The target is a bacterial polymerase nucleotidyl transferase domain-containing protein, possibly just one domain of it: MERGTLGSRGERYNQHGDAMSNPAEVLAVLAGHLPELHTHAVSGLWVFGSAARGELRPDSDVDVLVEFDRPVSLFEFSRLRRRLEHLLGRRVDLVTRDALKPQMRERILNEAVRAA

The starting design is a 64-residue minibinder: SELRRALLDFILRLEDLFKDASEEVKDPIETFRKMYEKASSDESVRKLFKRGKEFVRELYKELQ

Modelled complex:
């Protein structure tokens, strides 16, 4: 049993299942690290897919769409993905707008929830 | 396709060449491999091939 697992009212983390599966909590964690995200050239960050739809399973990847304010190297991209995984305690499927299939792009952009 | 196969061969060679390297080197190689695995359309494969050429330059630059 983890420290702090006895919940306060309204703290889903503290009364939760074992993994971060609450969409609001995912967004809150990411928003809480804005200064660090900016050091990774992030100009926008969204959650989409099962997490955005409130269907995140304990073992699912968190789908994250990122926009950068400059070109980033694959090294920089990979460091960001790993950092996001550490912050969320889950695997992160990190993509840019260009990586989305054209047909899925509209759907994803319509469902995406901005985290930062 | 020939392009898809060429990219996979390149990635496998990078993975082998850098198998004993630090995580700072191996992580972006793994990331590129994952991008390759998700590339399902001809367009995505072509874009990734272009990215692969840039990746070689990035990898060389980061090792200096």
């Amino acid at each position: 049993m983890e420290r702090g697992t006895l919940g306060s009212r309204g703290e889903r983390y503290n009364q939760h299942g074992d993994a971060m599966s609450n969409p609001a909590e995912v967004l809150a964690v990411l928003a809480g690290h804005l200064p660090e995200l900016h050091t990774h050239a992030v100009s926008g960050l969204w959650v989409f897919g099962s997490a955005a739809r409130g269907e995140l399973r304990p073992d699912s990847d968190v789908d994250v769409l990122v926009e950068f304010d400059r070109p980033v190297s694959l090294f920089e991209f990979s460091r960001l993905r790993r950092r996001l995984e550490h912050l969320l305690g889950r695997r992160v499927d990190l993509v840019t707008r260009d990586a989305l299939k054209p047909q899925m792009r509209e759907r994803i952009l319509n469902e995406a929830v901005r985290a930062a | 396709s020939e392009l898809r196969r060429a990219l996979l061969d390149f990635i496998l060679r990078l993975e082998d060449l850098f198998k004993d390297a630090s995580e700072e080197v191996k992580d972006p190689i793994e990331t590129f491999r994952k991008m390759y695995e998700k590339a399902s359309s001809d367009e995505s494969v072509r874009k990734l091939f272009k990215r692969g050429k840039e990746f070689v330059r990035e990898l060389y630059k980061e090792l200096q």

The site centres on a hydrophobic patch formed by target L74, F75 and F77, bordered by S73, S78, the positively charged R79, R81 and R82, and the acidic D93. The binder meets it with helices 2 and 3. All complexes described here are computer models, and the binding outcomes are predictions drawn from them, not measurements. Each candidate is made from, and compared with, the best design so far, called the template.

How do F55V and E58L together change affinity for the target?

Result: They are predicted to lower it sharply. In the template's helix 3, F55 rests against target L74, while E58 touches S73 and F75 and hydrogen-bonds to the L74 backbone. Valine has less reach than phenylalanine, and a leucine side chain cannot form that bond. Either loss could matter, but the candidate has no reliable placement to inspect.

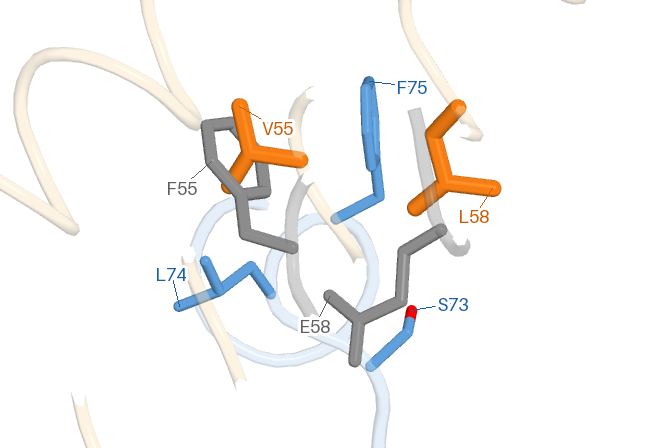
F55V and E58L near target S73, L74 and F75, with old side chains in gray, new ones in orange and target residues in blue. Only one of the repeated predictions is pictured each time, with dashes for its possible hydrogen bonds; the text counts only contacts that most of the models share.

Does combining E30D with T31V favour or disfavour binding?

Result: It strongly disfavours predicted binding. On helix 2, E30 forms a salt bridge with target R82, and T31 sits against L74 and F77 while hydrogen-bonding to S78 and R81. Aspartate keeps the charge on a shorter arm, and valine replaces threonine's hydroxyl with a methyl. Both could weaken polar contacts, though how this candidate docks is uncertain.

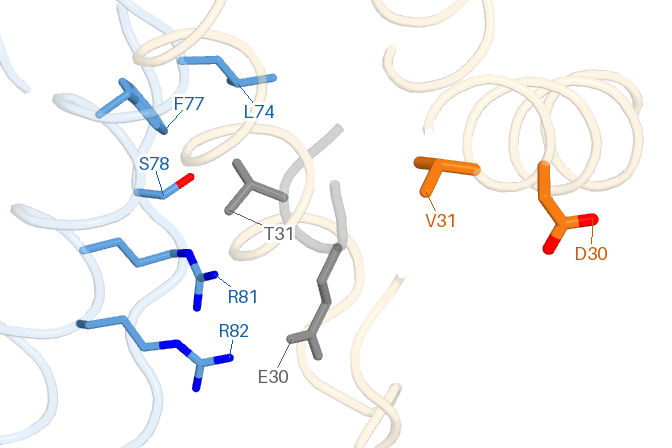
E30D and T31V laid onto the template's pose, with target L74, F77, S78, R81 and R82.

Where does F49A belong: stronger binder, weaker binder or no change?

Result: Stronger binder, by prediction. This helix 3 position makes no lasting target contact with either side chain. Elsewhere, binder E23 gains a salt bridge to target R82, and binder F55 gains packing against F75. Removing a bulky ring may let the helices settle differently, an indirect effect. F49A is carried forward in the new template.

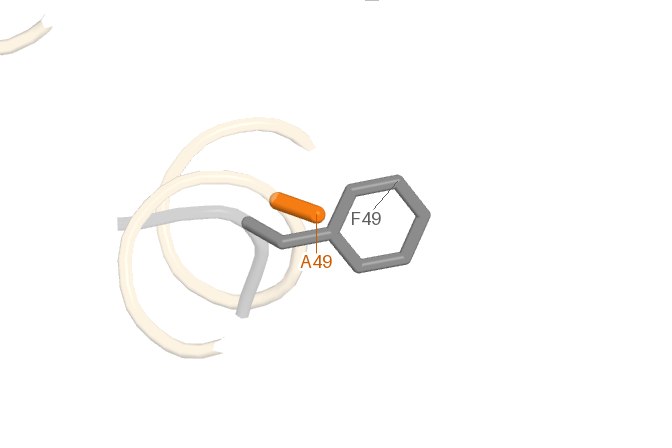
F49A, with no target residue close enough to be drawn.

Would E23A with F32S be a step backward?

Result: Yes, modelled binding worsens greatly. In helix 2, E23 pairs with target R82 and F32 leans on L74. Alanine removes the charge, and serine puts a small polar group in place of a large hydrophobic ring. No convincing complex emerges, and the two effects cannot be separated.

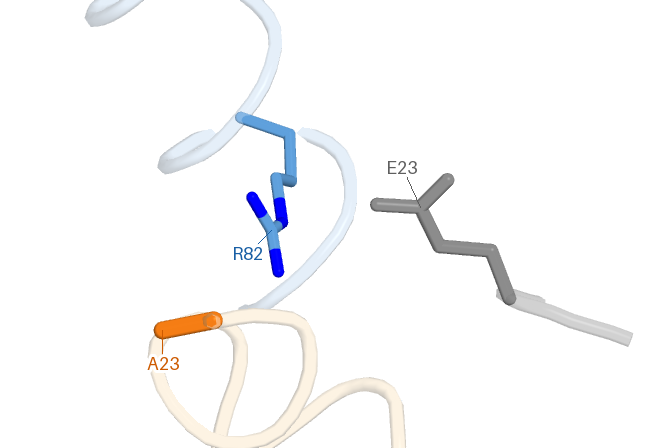
E23A overlaid on the template's pose beside target R82.

What is your call on E24Q plus L59M: keep, cut or indifferent?

Result: Cut; predicted binding is far weaker. The template's E24, on helix 2, bridges to target R79, while L59, on helix 3, contacts F75. Glutamine gives up the charge, and flexible methionine may fit the aromatic ring less snugly than leucine. These remain inferences, since the candidate's position is unresolved.

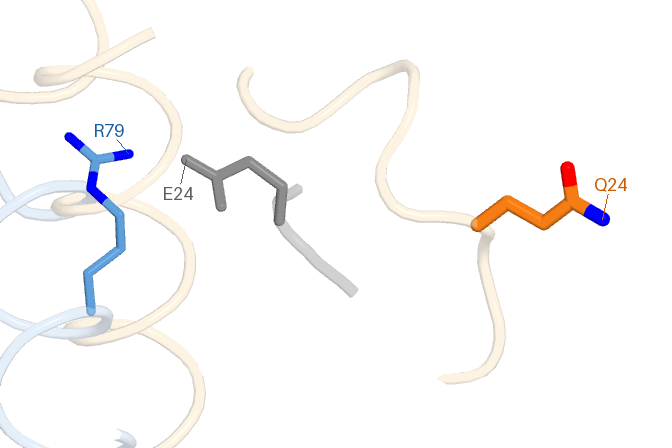
E24Q laid onto the template's pose beside target R79.

How does T31V alone change affinity?

Result: It probably lowers it a great deal. Valine is about the size of threonine and might still suit target L74 and F77, but its side chain cannot hydrogen-bond to S78 or R81. This substitution alone leaves the model without a dependable binding arrangement, suggesting that the hydroxyl matters where the hydrophobic patch meets its polar border.

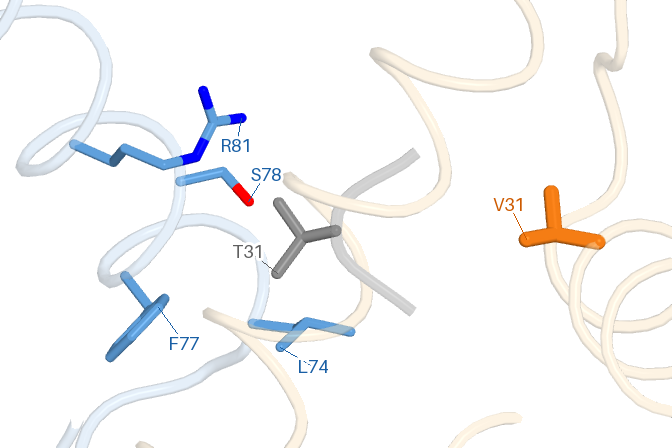
T31V superimposed on the template's pose among target L74, F77, S78 and R81.

Do E23D and R51N together favour or disfavour binding?

Result: They heavily disfavour it in the model. The shorter D23 only grazes target R82, where E23 forms a salt bridge. On helix 3, N51 loses the contact that the long R51 side chain makes with L74. The binder also shifts, giving up D27's packing against target R82 and E58's hydrogen bond to the L74 backbone. Shortening side chains thus appears to disturb contacts beyond their own.

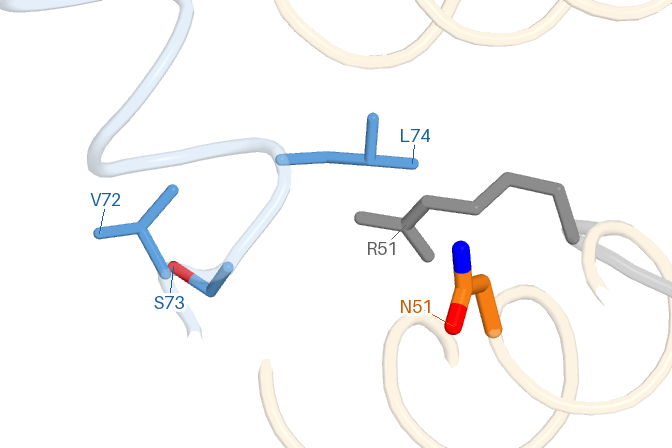
R51N near target V72, S73 and L74.

Does P28R with L59I make a stronger binder, a weaker binder or no change?

Result: A much weaker binder is predicted. P28, on helix 2, nestles against target L74, F75 and S78, where a long, charged arginine may not fit. Isoleucine at 59 moves the side-chain branch toward the backbone, which could alter packing with F75. The candidate cannot be placed well enough to check either idea.

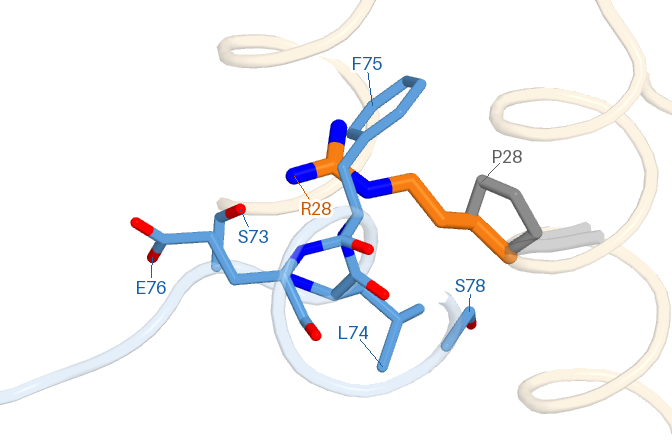
P28R laid onto the template's pose, with target S73, L74, F75, E76 and S78.

Would E62P set this binder back?

Result: Yes, predicted binding falls steeply. E62 lies against target F75 near the end of helix 3, whereas proline there makes no steady contact. Binder E24 also loses its salt bridge to target R79, and binder R51 and E58 lose their packing against L74 and S73, respectively. Proline lacks a backbone amide hydrogen and may distort the helix end.

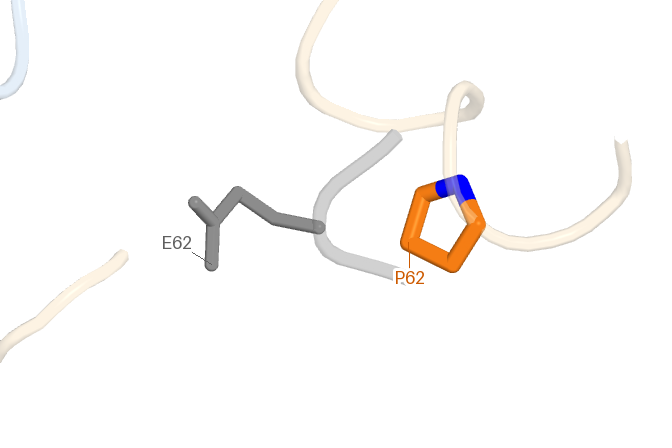
E62P, with the old binder laid onto the new pose and no target residue near enough to draw.

Should E24P with F32M be kept, cut or treated with indifference?

Result: Cut; computed binding is much worse. Proline removes the charge that pairs binder position 24 with target R79 and constrains the backbone. Methionine remains hydrophobic but lacks the flat ring that F32 presents to target L74. With no trustworthy docking, either could be responsible.

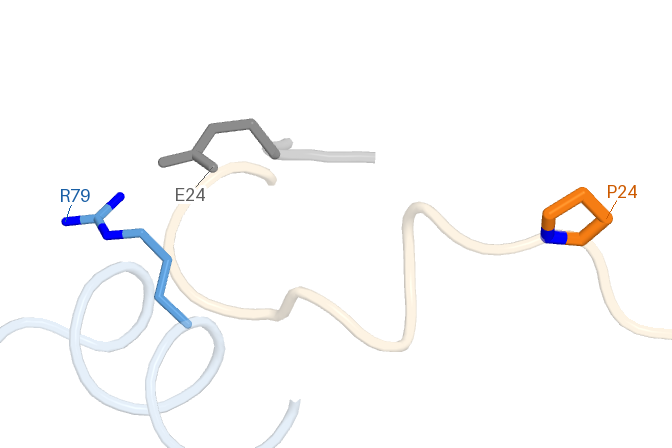
E24P overlaid on the template's pose near target R79.

What do P28L and E58K do to affinity?

Result: They probably reduce it severely. Leucine adds bulk where P28 already meets target L74, F75 and S78. Lysine reverses the charge at 58 near an arginine-rich surface, and its side chain cannot accept a hydrogen bond from the L74 backbone. Crowding and a lost bond are both plausible, although the modelled arrangement is unreliable.

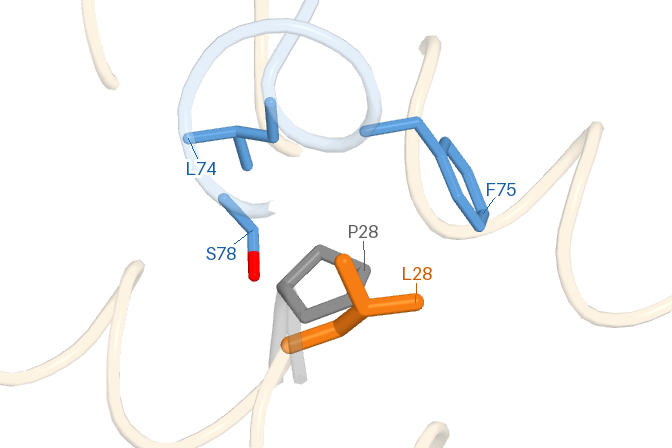
P28L beside target L74, F75 and S78.

Is binding favoured or disfavoured by T31V with R51Q?

Result: It is strongly disfavoured in the prediction, with no clear binding position. The candidate lacks the T31 hydroxyl facing target S78 and R81, and shortens the R51 side chain that touches L74. Because T31V is already so damaging alone, this says little about R51Q.

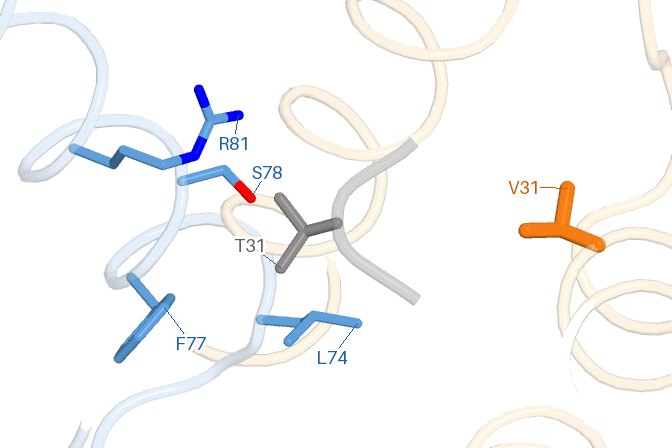
T31V laid onto the template's pose, with target L74, F77, S78 and R81.

Which bin fits E23Q with K38R: stronger binder, weaker binder or no change?

Result: Stronger binder, as modelled. On helix 2, Q23 gives up the salt bridge to target R82 and scarcely reaches it, while R38 retains lysine's salt bridge to D93. Arginine's broad charged group may pair better with aspartate, but the contacts do not establish why the pair helps. Evidently the bridge from position 23 is dispensable here. Both substitutions join F49A in the template.

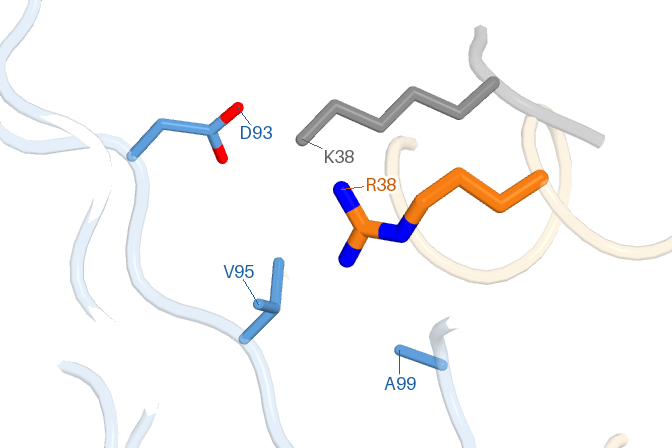
K38R with target D93, V95 and A99.

Would E24Q with F32V be a step backward?

Result: Yes, a large one in predicted binding. Glutamine cannot preserve E24's salt bridge to target R79, and valine offers L74 less surface than F32 does. The candidate finds no well-defined pose. Positions 24 and 32 again look sensitive, though neither has been changed alone.

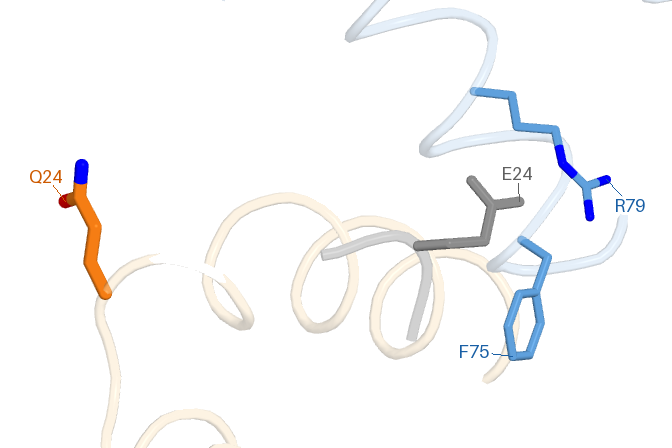
E24Q superimposed on the template's pose near target F75 and R79.

What is your call on S44Y: keep, cut or indifferent?

Result: Indifferent; predicted binding is about flat. S44, on helix 3, has no regular partner on the target. Tyrosine reaches target D98 and A99, and binder S40 picks up contact with K101. These peripheral contacts apparently add little, so the template keeps serine.

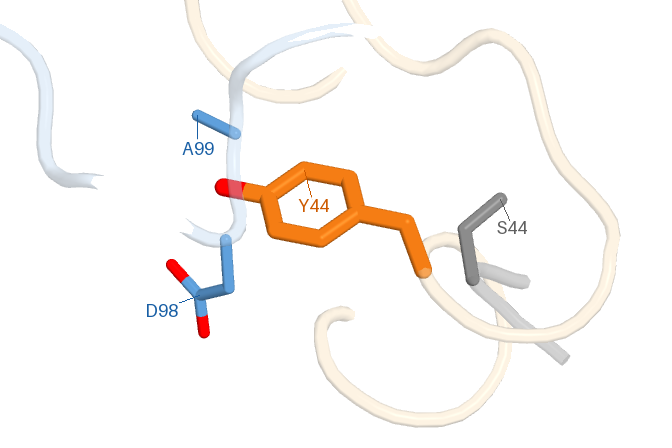
S44Y beside target D98 and A99.

How do A21E and P28A together change affinity?

Result: They probably raise it. Position 21, in a binder loop, makes no sustained target contact before or after. A28 preserves proline's packing against target L74 and F75, while binder V25 gains contact with F75 and D27 gains a backbone hydrogen bond to S78. Small, helix-friendly alanine may let helix 2 seat better, though E21 could contribute too. Both substitutions enter the template.

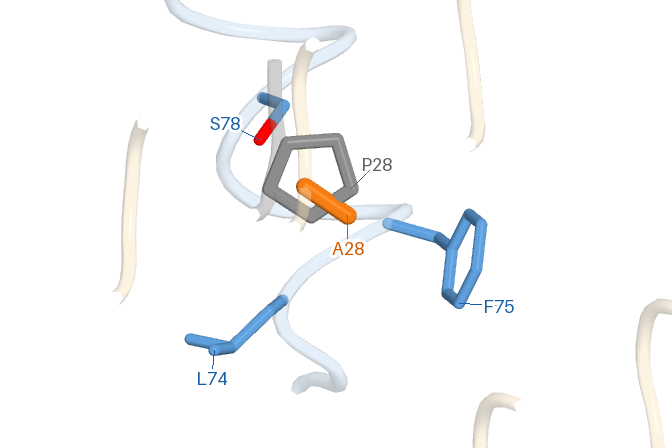
P28A with target L74, F75 and S78.

Do S40P and S44Y together favour or disfavour binding?

Result: Neither, as predicted binding stays about the same. The serines lack steady target contacts, whereas P40, in a loop, meets target A99, L100 and K101, and Y44 meets D98 and A99. Binder E24 also gains contact with F75, and E30 bridges to R81 and R82. However, binder A28 leaves target L74, and E58 loses its S73 contact and its bond to the L74 backbone. Gains and losses may cancel, and the template is unchanged.

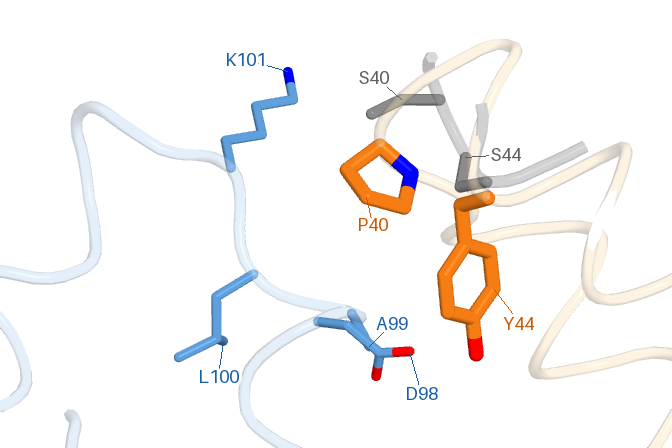
S40P and S44Y near target D98, A99, L100 and K101, with the old binder laid onto the new pose.

The best design overall carries A21E, E23Q, P28A, K38R and F49A. Its interface is modelled with confidence, and it is predicted to bind far better than the starting design.

Its sequence is: SELRRALLDFILRLEDLFKDESQEVKDAIETFRKMYERASSDESVRKLAKRGKEFVRELYKELQ

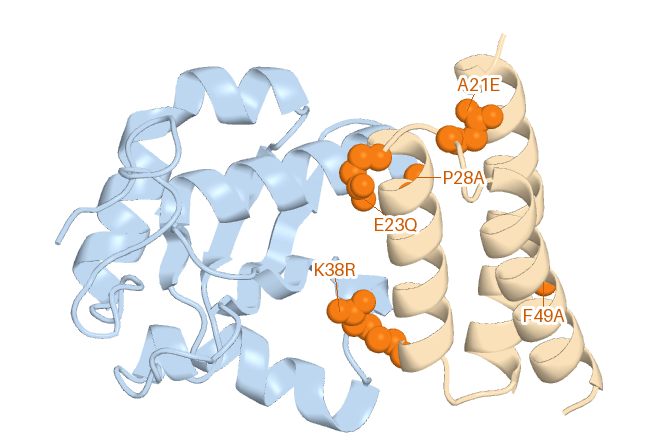
The whole final complex, with the target in pale blue, the binder in pale orange and side chains that differ from the start as orange spheres.

Against this target, the predictions favour close hydrophobic cover of L74 and F75. Binder F32, M35, R51 and F55 meet L74, while V25, L59, E58 and E62 meet F75, and a small residue at 28, alanine in the best design, touches both. At the patch's edge they favour threonine at 31, which combines packing against target F77 with hydrogen bonds to S78 and R81. Binder E58 and R51 supply long polar side chains that bond to the target backbone at L74 and V72, respectively.

Around this centre, the favoured design matches charges: acidic E24 and E62 face target R79, D27 faces R82, and basic R38 faces D93. Away from the interface, alanine is preferred to phenylalanine at binder position 49.

The clearest things to avoid are valine at 31 and proline at 62, each tested alone. Bulk at 28, loss of the acids at 24 or 58, and the replacements tried at 32, 51, 55 and 59 also look risky, though that evidence comes only from paired substitutions. Reaching out toward target D98 through K101 adds contacts without a clear gain in predicted binding.